# Mutating a minibinder against an MJ1316 domain protein

The target is an MJ1316 RNA cyclic group end recognition domain-containing protein from Thermoplasmata, and the sequence shown may be just one domain of it. The site spans strand, helix and loop residues, mixing hydrophobic side chains with positively charged arginines.

Target sequence: MPHIREILNEIKWTKDLRDVTVWYIHRGALRNMKCISGVEITGIGKSFLETTSASIPYHRIVKIMYGNNIVFNRFKLHQKDKQL

Starting binder, 79 residues: QNHFHFSKKEQKILMEMYLELLEIYDTLFMMQKKLEKEQEENKKNKELNEMLEMVKEIMKKVWEIIVQLEQIIQIMLNQ

Every structure and outcome here comes from computation, and none has been measured in the laboratory.

The binder's first helix runs past target Arg27, Ile25, Arg60, His59 and Phe48, while its second meets target Arg74 and Phe75. Each mutant is compared with its parent, the best design up to that point.

## p.Glu23Asp, p.Phe29Ser and p.Leu77Trp

What happens when an acid shortens, the first helix loses a ring and the second gains one? Predicted affinity is lower, so the parent stays. Binder Asp23 pairs with target Arg60 as well as Arg27, but Ser29 gives up the packing against target Ser47, Phe48 and His59. Binder Trp77 trades target Leu77, Lys82 and Leu84 for Met33 and Phe75. The losses may outweigh the added salt bridge.

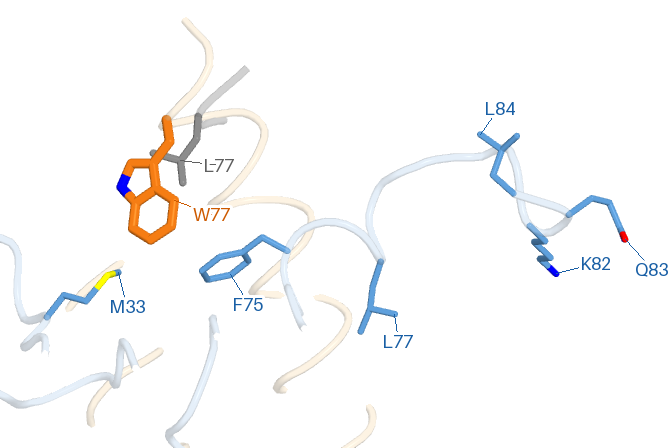
Binder p.Leu77Trp near target Met33, Phe75 and Leu84, with the old side chain gray, the new one orange and target residues blue. Each close-up shows one of several predicted models, with close polar atoms joined by dashes; the discussion ignores those that don't recur across predictions.

## p.Glu16Lys, p.Leu19Ala and p.Leu22Asn

How does the first helix respond to reversing a charge and replacing two leucines? Computed binding goes down sharply. Binder Lys16 loses the salt bridge to target Arg27. The leucines cover target Arg27, Asn32 and Ile25, whereas Ala19 and Asn22 reach only Gly28. Lost charge pairing and lost hydrophobic cover could both contribute.

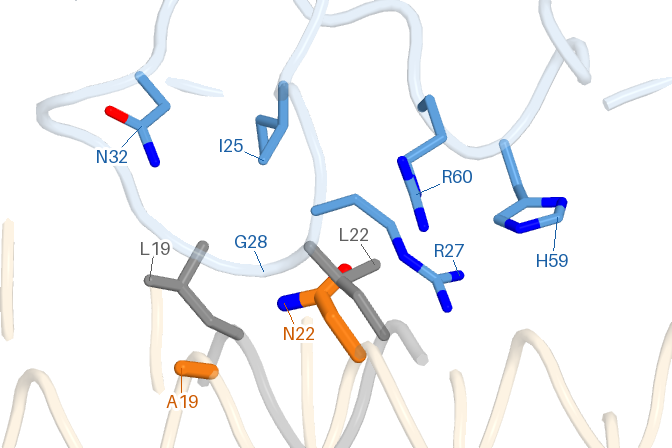
Binder p.Leu19Ala and p.Leu22Asn beside target Ile25, Arg27, Gly28 and Asn32.

## p.Glu23Asp, p.Tyr25Phe and p.Thr27Pro

What follows from a shorter acid, one less hydroxyl and a proline? This is a far poorer predicted binder. The contacts do not explain it: binder Asp23 pairs with target Arg27 and Arg60, and Phe25 still meets target His59. Binder Pro27 has no stable target partner, but proline cannot donate a backbone hydrogen bond and may distort the helix.

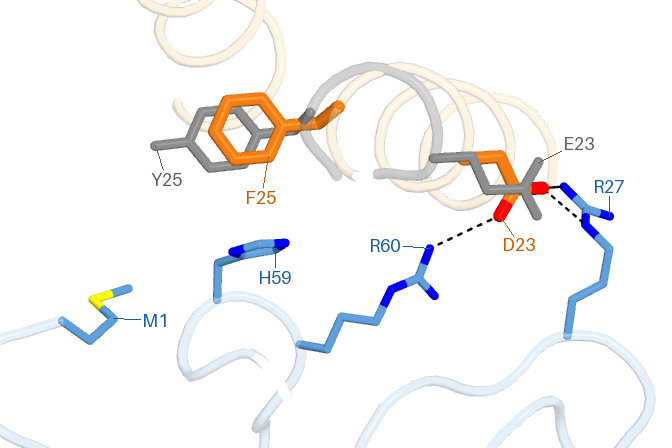
Binder p.Glu23Asp and p.Tyr25Phe with target Met1, Arg27, His59 and Arg60.

## p.Glu23Leu, p.Tyr25His and p.Glu70Trp

What if two acids turn hydrophobic while a tyrosine becomes histidine? Predicted affinity is much lower, and the binder cannot be placed reliably. In the parent, Glu23 and Glu70 pair with target Arg27 and Arg74, and Tyr25 rests on target His59. Disturbing both helices at once may be too much.

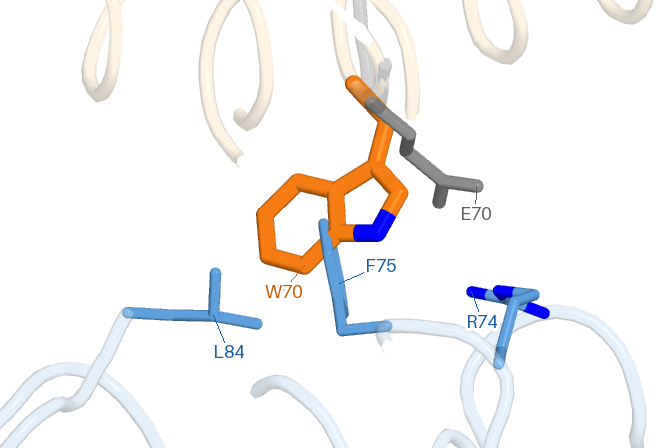
Binder p.Glu70Trp, laid onto the parent's pose, near target Arg74, Phe75 and Leu84.

## p.Glu16Lys, p.Leu19Ala and p.Gln74Glu

How do Lys16 and Ala19 fare alongside a new acid on the second helix? Computed binding falls a long way. Binder positions 16, 19 and 23 all lose their hold on target Arg27. Binder Glu74 lies against target Phe75 and Leu77 but lacks glutamine's hydrogen bond to the Phe75 backbone. Releasing Arg27 is a plausible cost.

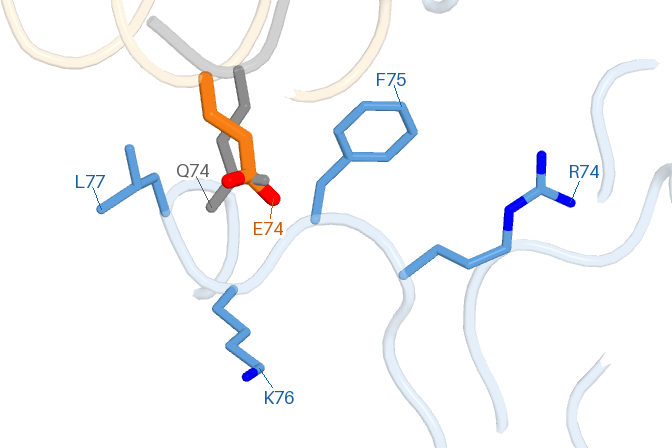
Binder p.Gln74Glu beside target Arg74, Phe75, Lys76 and Leu77.

## p.Asp26Glu, p.Glu70Arg and p.Gln74Ser

Where do a longer acid, a reversed charge and a small polar residue lead? They give a much poorer predicted binder. Binder Glu26 keeps the bonds to target His59 and Arg60, and Ser74 still bonds to the target backbone. Binder Arg70 reaches the His59 backbone but puts positive charge beside target Arg74. That repulsion may matter, as may packing lost by binder Leu22, Phe29 and Trp63.

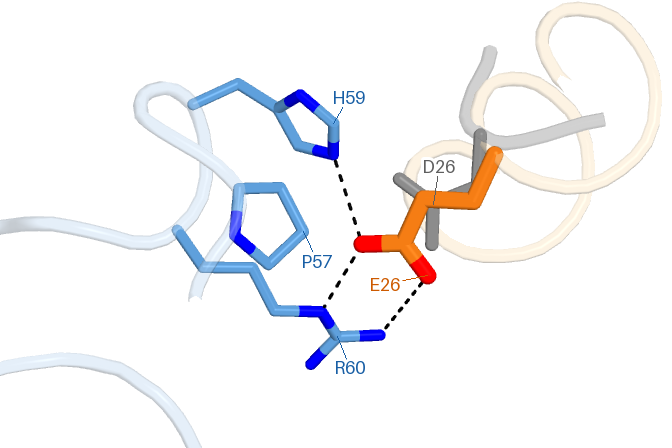
Binder p.Asp26Glu with target Pro57, His59 and Arg60.

## p.Leu19Ala, p.Tyr25Asp and p.Asn78Gln

What comes of trimming a leucine, swapping a ring for an acid and lengthening an amide? Predicted affinity drops steeply, with no dependable model of the complex. The parent's Leu19 lies on target Arg27 and Asn32, and its Tyr25 on His59. Binder Asn78 only grazes target Lys82, so the first two mutations are likelier causes.

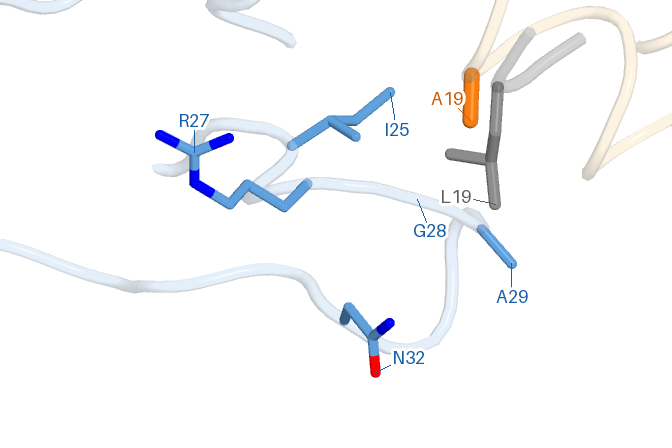
Binder p.Leu19Ala near target Ile25, Arg27 and Asn32.

## p.Leu19Ala, p.Tyr25Glu and p.Leu48Lys

And if Ala19 comes with glutamate at 25 and lysine at 48? Computed binding again goes far down, leaving the binder's position uncertain. The same packing residues are removed, while binder Leu48 has no consistent target contact to lose. An arginine-rich site apparently does not welcome acids everywhere.

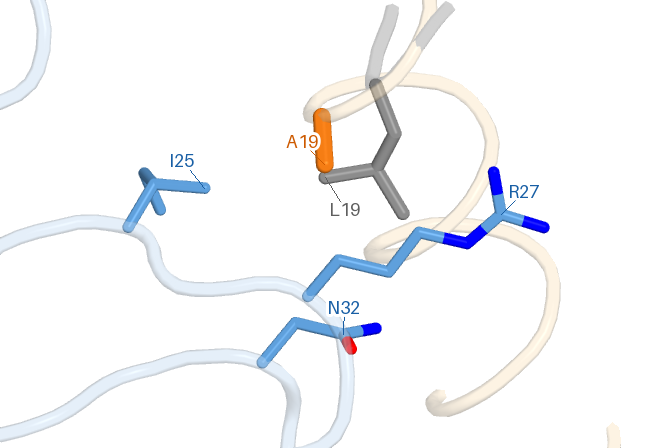
Target Ile25, Arg27 and Asn32 around binder p.Leu19Ala.

## p.Trp63Leu, p.Glu70Leu and p.Gln74Glu

What do two leucines and a glutamate do for the second helix? The mutant is a far poorer predicted binder, with no trustworthy bound arrangement. In the parent, Trp63 spans target Met1, His59 and Arg74, while Glu70 and Gln74 engage target Arg74 and Phe75. Leucine may be too small to replace the broad tryptophan ring, though that mutation is not tested alone.

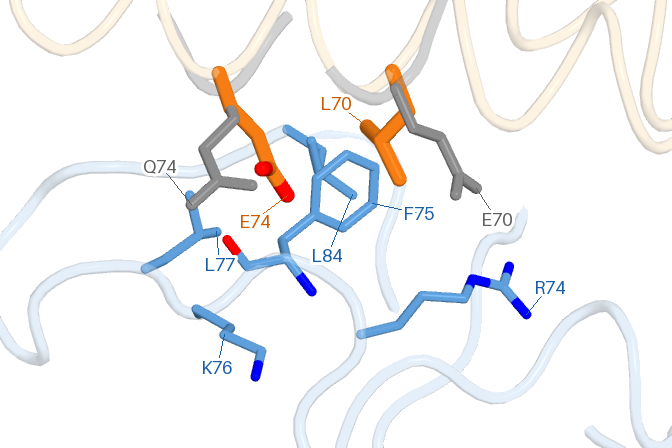
Binder p.Gln74Glu and p.Glu70Leu, laid onto the parent's pose, near target Arg74, Phe75 and Leu77.

## p.Leu19Glu, p.Leu22Ala and p.Phe29Gln

How does a less hydrophobic first helix perform? Predicted affinity is far lower, and the new contacts cannot be read with confidence. The original side chains cover target Arg27, Ile25 and Phe48, respectively. Their polar or smaller replacements probably bury less of that surface.

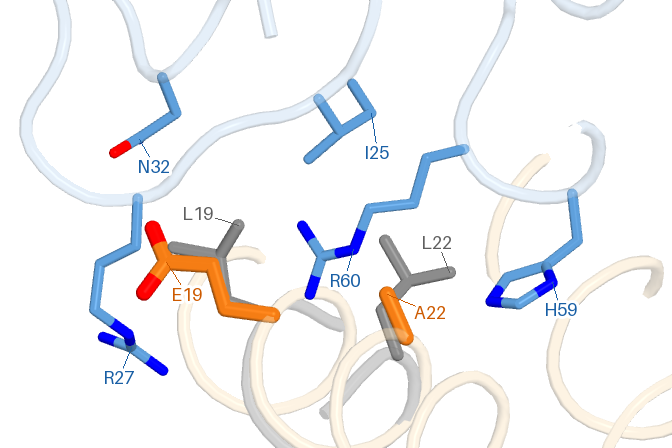
Binder p.Leu19Glu and p.Leu22Ala, laid onto the parent's pose, beside target Ile25, Arg27 and Asn32.

## p.Glu16Gly, p.Leu22Tyr and p.Phe29Leu

What if an acid becomes glycine, position 22 gains a ring and position 29 loses one? Computed binding goes down heavily, and no reliable complex emerges. Glycine cannot keep the salt bridge to target Arg27 and tends to loosen helices. Tyrosine may crowd target Ile25, and leucine offers no flat face to target Phe48 and His59.

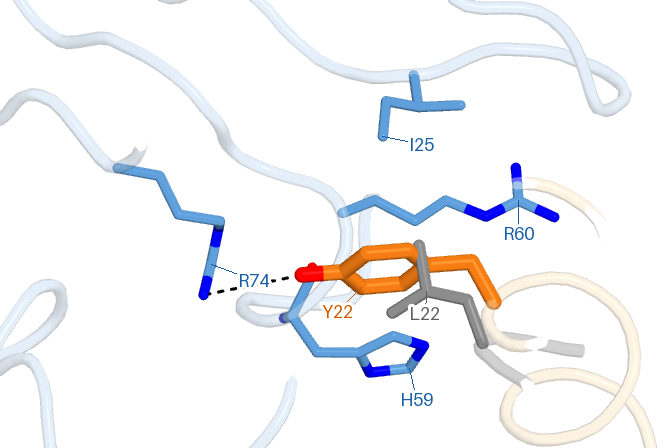
Binder p.Leu22Tyr with target Ile25, His59, Arg60 and Arg74.

## p.Asp26Gln, p.Asn78Gln and p.Gln79Glu

What happens when an acid leaves the first helix and another appears at the tail, beside a longer amide? A much poorer predicted binder results, its placement unresolved. The parent's Asp26 hydrogen-bonds to target His59 and pairs with Arg60, whereas the tail only brushes target Lys82. Neutral glutamine cannot form that salt bridge, which seems the likeliest loss.

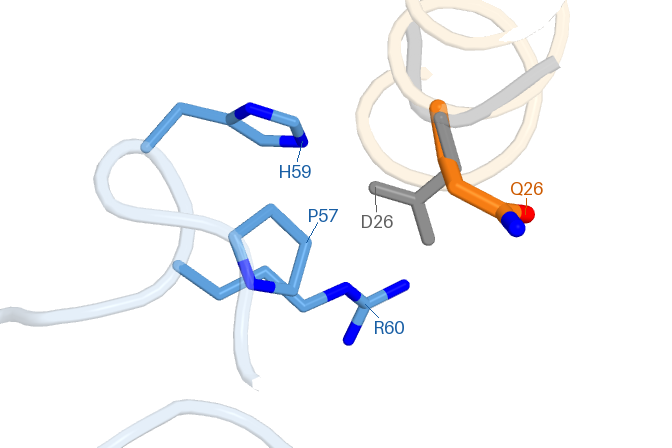
Binder p.Asp26Gln, laid onto the parent's pose, with target Pro57, His59 and Arg60.

## p.Leu19Ala, p.Tyr25Phe and p.Ile73Leu

How do three nonpolar replacements fare? Predicted affinity is much lower. Binder Phe25 stays on target His59, but Ala19 merely skims target Leu30, and Leu73 loses isoleucine's contact with target Phe75. The salt bridge from binder Glu16 to target Arg27 also goes. Size and branching appear to matter as well as hydrophobicity.

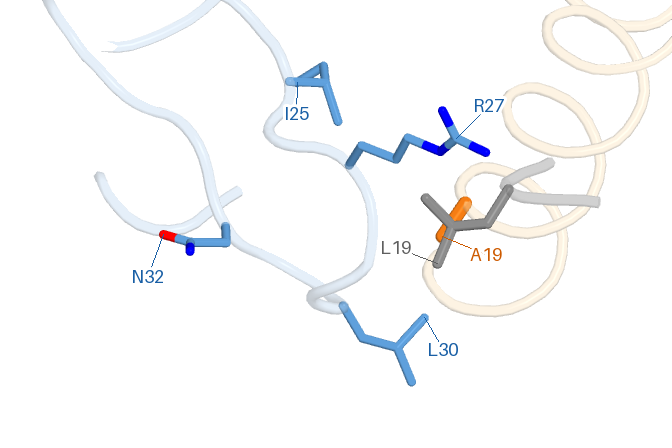
Binder p.Leu19Ala beside target Ile25, Arg27, Leu30 and Asn32.

## p.Met15Leu, p.Leu19Met and p.Leu77Gln

What if methionine and leucine trade places while another leucine turns polar? Computed binding drops greatly, and how the chains meet is unclear. The parent's Met15 and Leu77 both touch target Leu84, and its Leu19 sits on target Arg27 and Asn32. Changing shape and polarity together may unsettle this end of the interface.

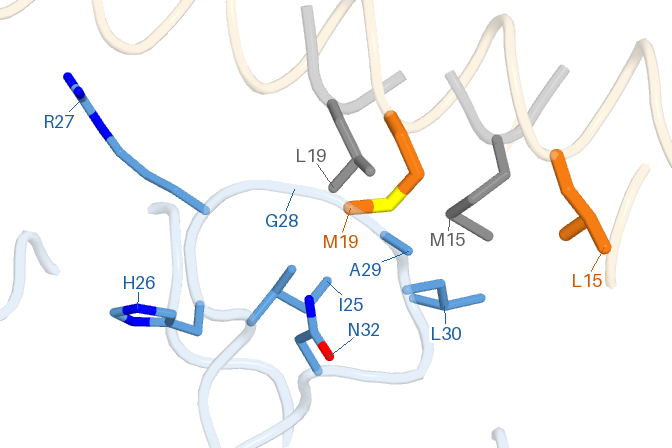
Binder p.Leu19Met and p.Met15Leu near target Ile25, Arg27, Leu30 and Asn32.

## p.Tyr18Ile, p.Glu70Trp and p.Gln74Asp

What follows from reshaping the binder around target Phe75? This mutant is a far poorer predicted binder. Binder Trp70 reaches target Ile25 and Phe75, the very partners that position 18 loses, but forfeits the salt bridge to target Arg74. Binder Asp74 loses the backbone hydrogen bond, and Trp63 leaves target Met1. The new ring seemingly cannot compensate, and the starting design remains the parent.

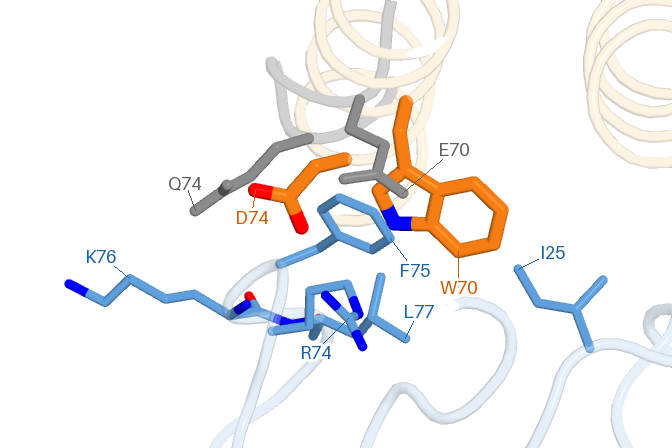
Binder p.Glu70Trp and p.Gln74Asp with target Ile25, Arg74, Phe75 and Lys76.

## p.Glu20Asp, p.Glu70Val and p.Gln74Ala

Where do a shorter acid and two small nonpolar residues lead? Predicted affinity is higher, and all three mutations carry forward. Binder Asp20 forms a salt bridge with target Arg27, which Glu20 only grazes. Binder Val70 keeps the packing on target Arg74 and Phe75 without the salt bridge, and Ala74 gives up a hydrogen bond but lies against target Phe75 and Leu77. Binder Leu77 and Asn78 gain contacts with target Phe75 and Leu77, respectively. Small side chains may let the helix settle closer, although the new salt bridge could also explain the gain.

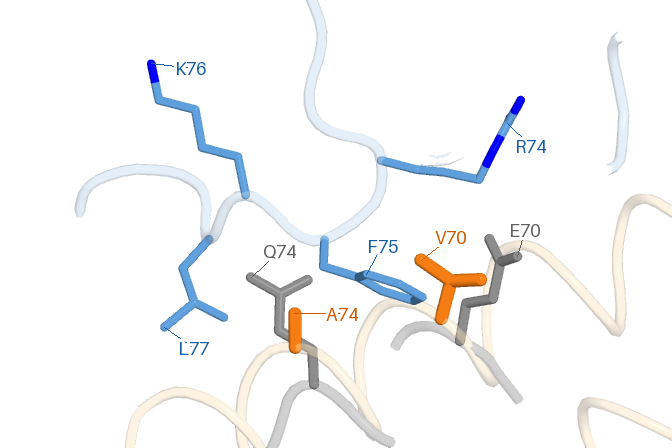
Binder p.Gln74Ala and p.Glu70Val beside target Arg74, Phe75 and Leu77.

## p.Phe29His, p.Lys33Val and p.Glu57Lys

How does the new parent respond to a polar ring, a valine and a charge reversal? Computed binding goes up, and these mutations are kept. Binder His29 retains phenylalanine's contacts with target Ser47, Phe48 and His59. Binder Val33 loses lysine's hydrogen bond to Ser47 and touches only lightly, while Met30 regains contact with Phe48. Binder position 57 has no lasting target contact before or after. These modest shifts do not clearly explain the gain.

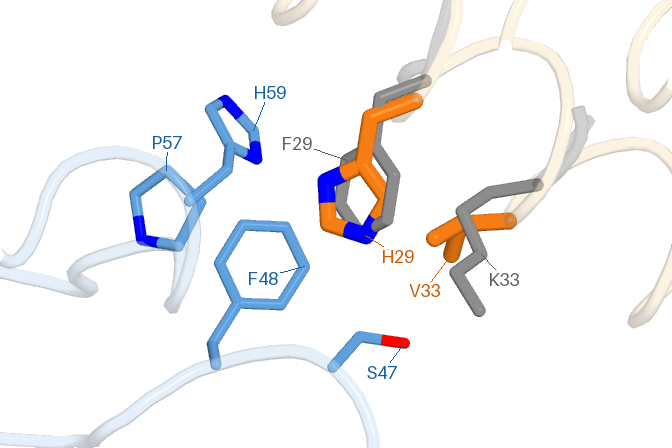
Binder p.Phe29His and p.Lys33Val with target Ser47, Phe48, Pro57 and His59.

## What this target wants from a binder

The best design carries p.Glu20Asp, p.Phe29His, p.Lys33Val, p.Glu57Lys, p.Glu70Val and p.Gln74Ala. It is a far better predicted binder than the start, with a confidently modelled interface.

Final sequence: QNHFHFSKKEQKILMEMYLDLLEIYDTLHMMQVKLEKEQEENKKNKELNEMLEMVKKIMKKVWEIIVQLVQIIAIMLNQ

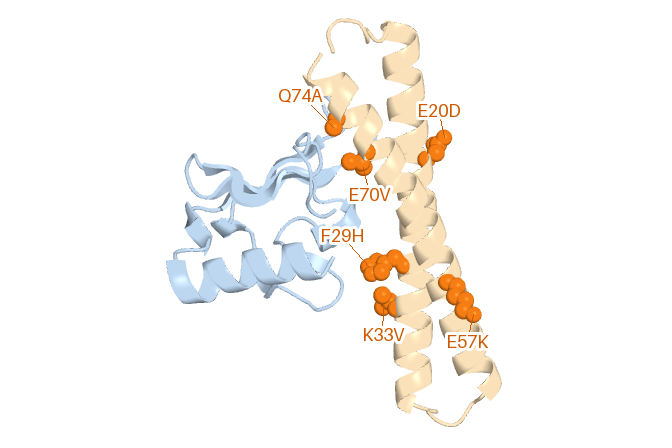
The whole final complex, with the target pale blue, the binder pale orange and side chains that differ from the start as orange spheres.

Because the mutations come in groups, preferences at single positions are inferences. On the binder's first helix, the predictions favor Tyr18, Leu19 and Leu22 as packing partners for target Ile25, Arg27, Asn32 and Phe75. They favor acids that meet arginines: binder Asp20 and Glu23 at target Arg27, and Asp26 at target Arg60 and neighboring His59. Rings suit the surface around target His59, with tyrosine at binder position 25 and histidine or phenylalanine at 29, while binder Met30 covers target Phe48.

On the second helix, the predictions favor broad Trp63 across target Met1, His59 and Arg74. Small nonpolar Val70 and Ala74 then join binder Ile73 and Leu77 around target Phe75.

Lower predicted affinity accompanies replacing the binder's packing leucines or Tyr25, removing the ring at 29, neutralizing Asp26, putting proline in the first helix, or bringing positive charge toward the target's arginines. The predictions also argue against bulky side chains at binder position 70 and acids at 25 or 74.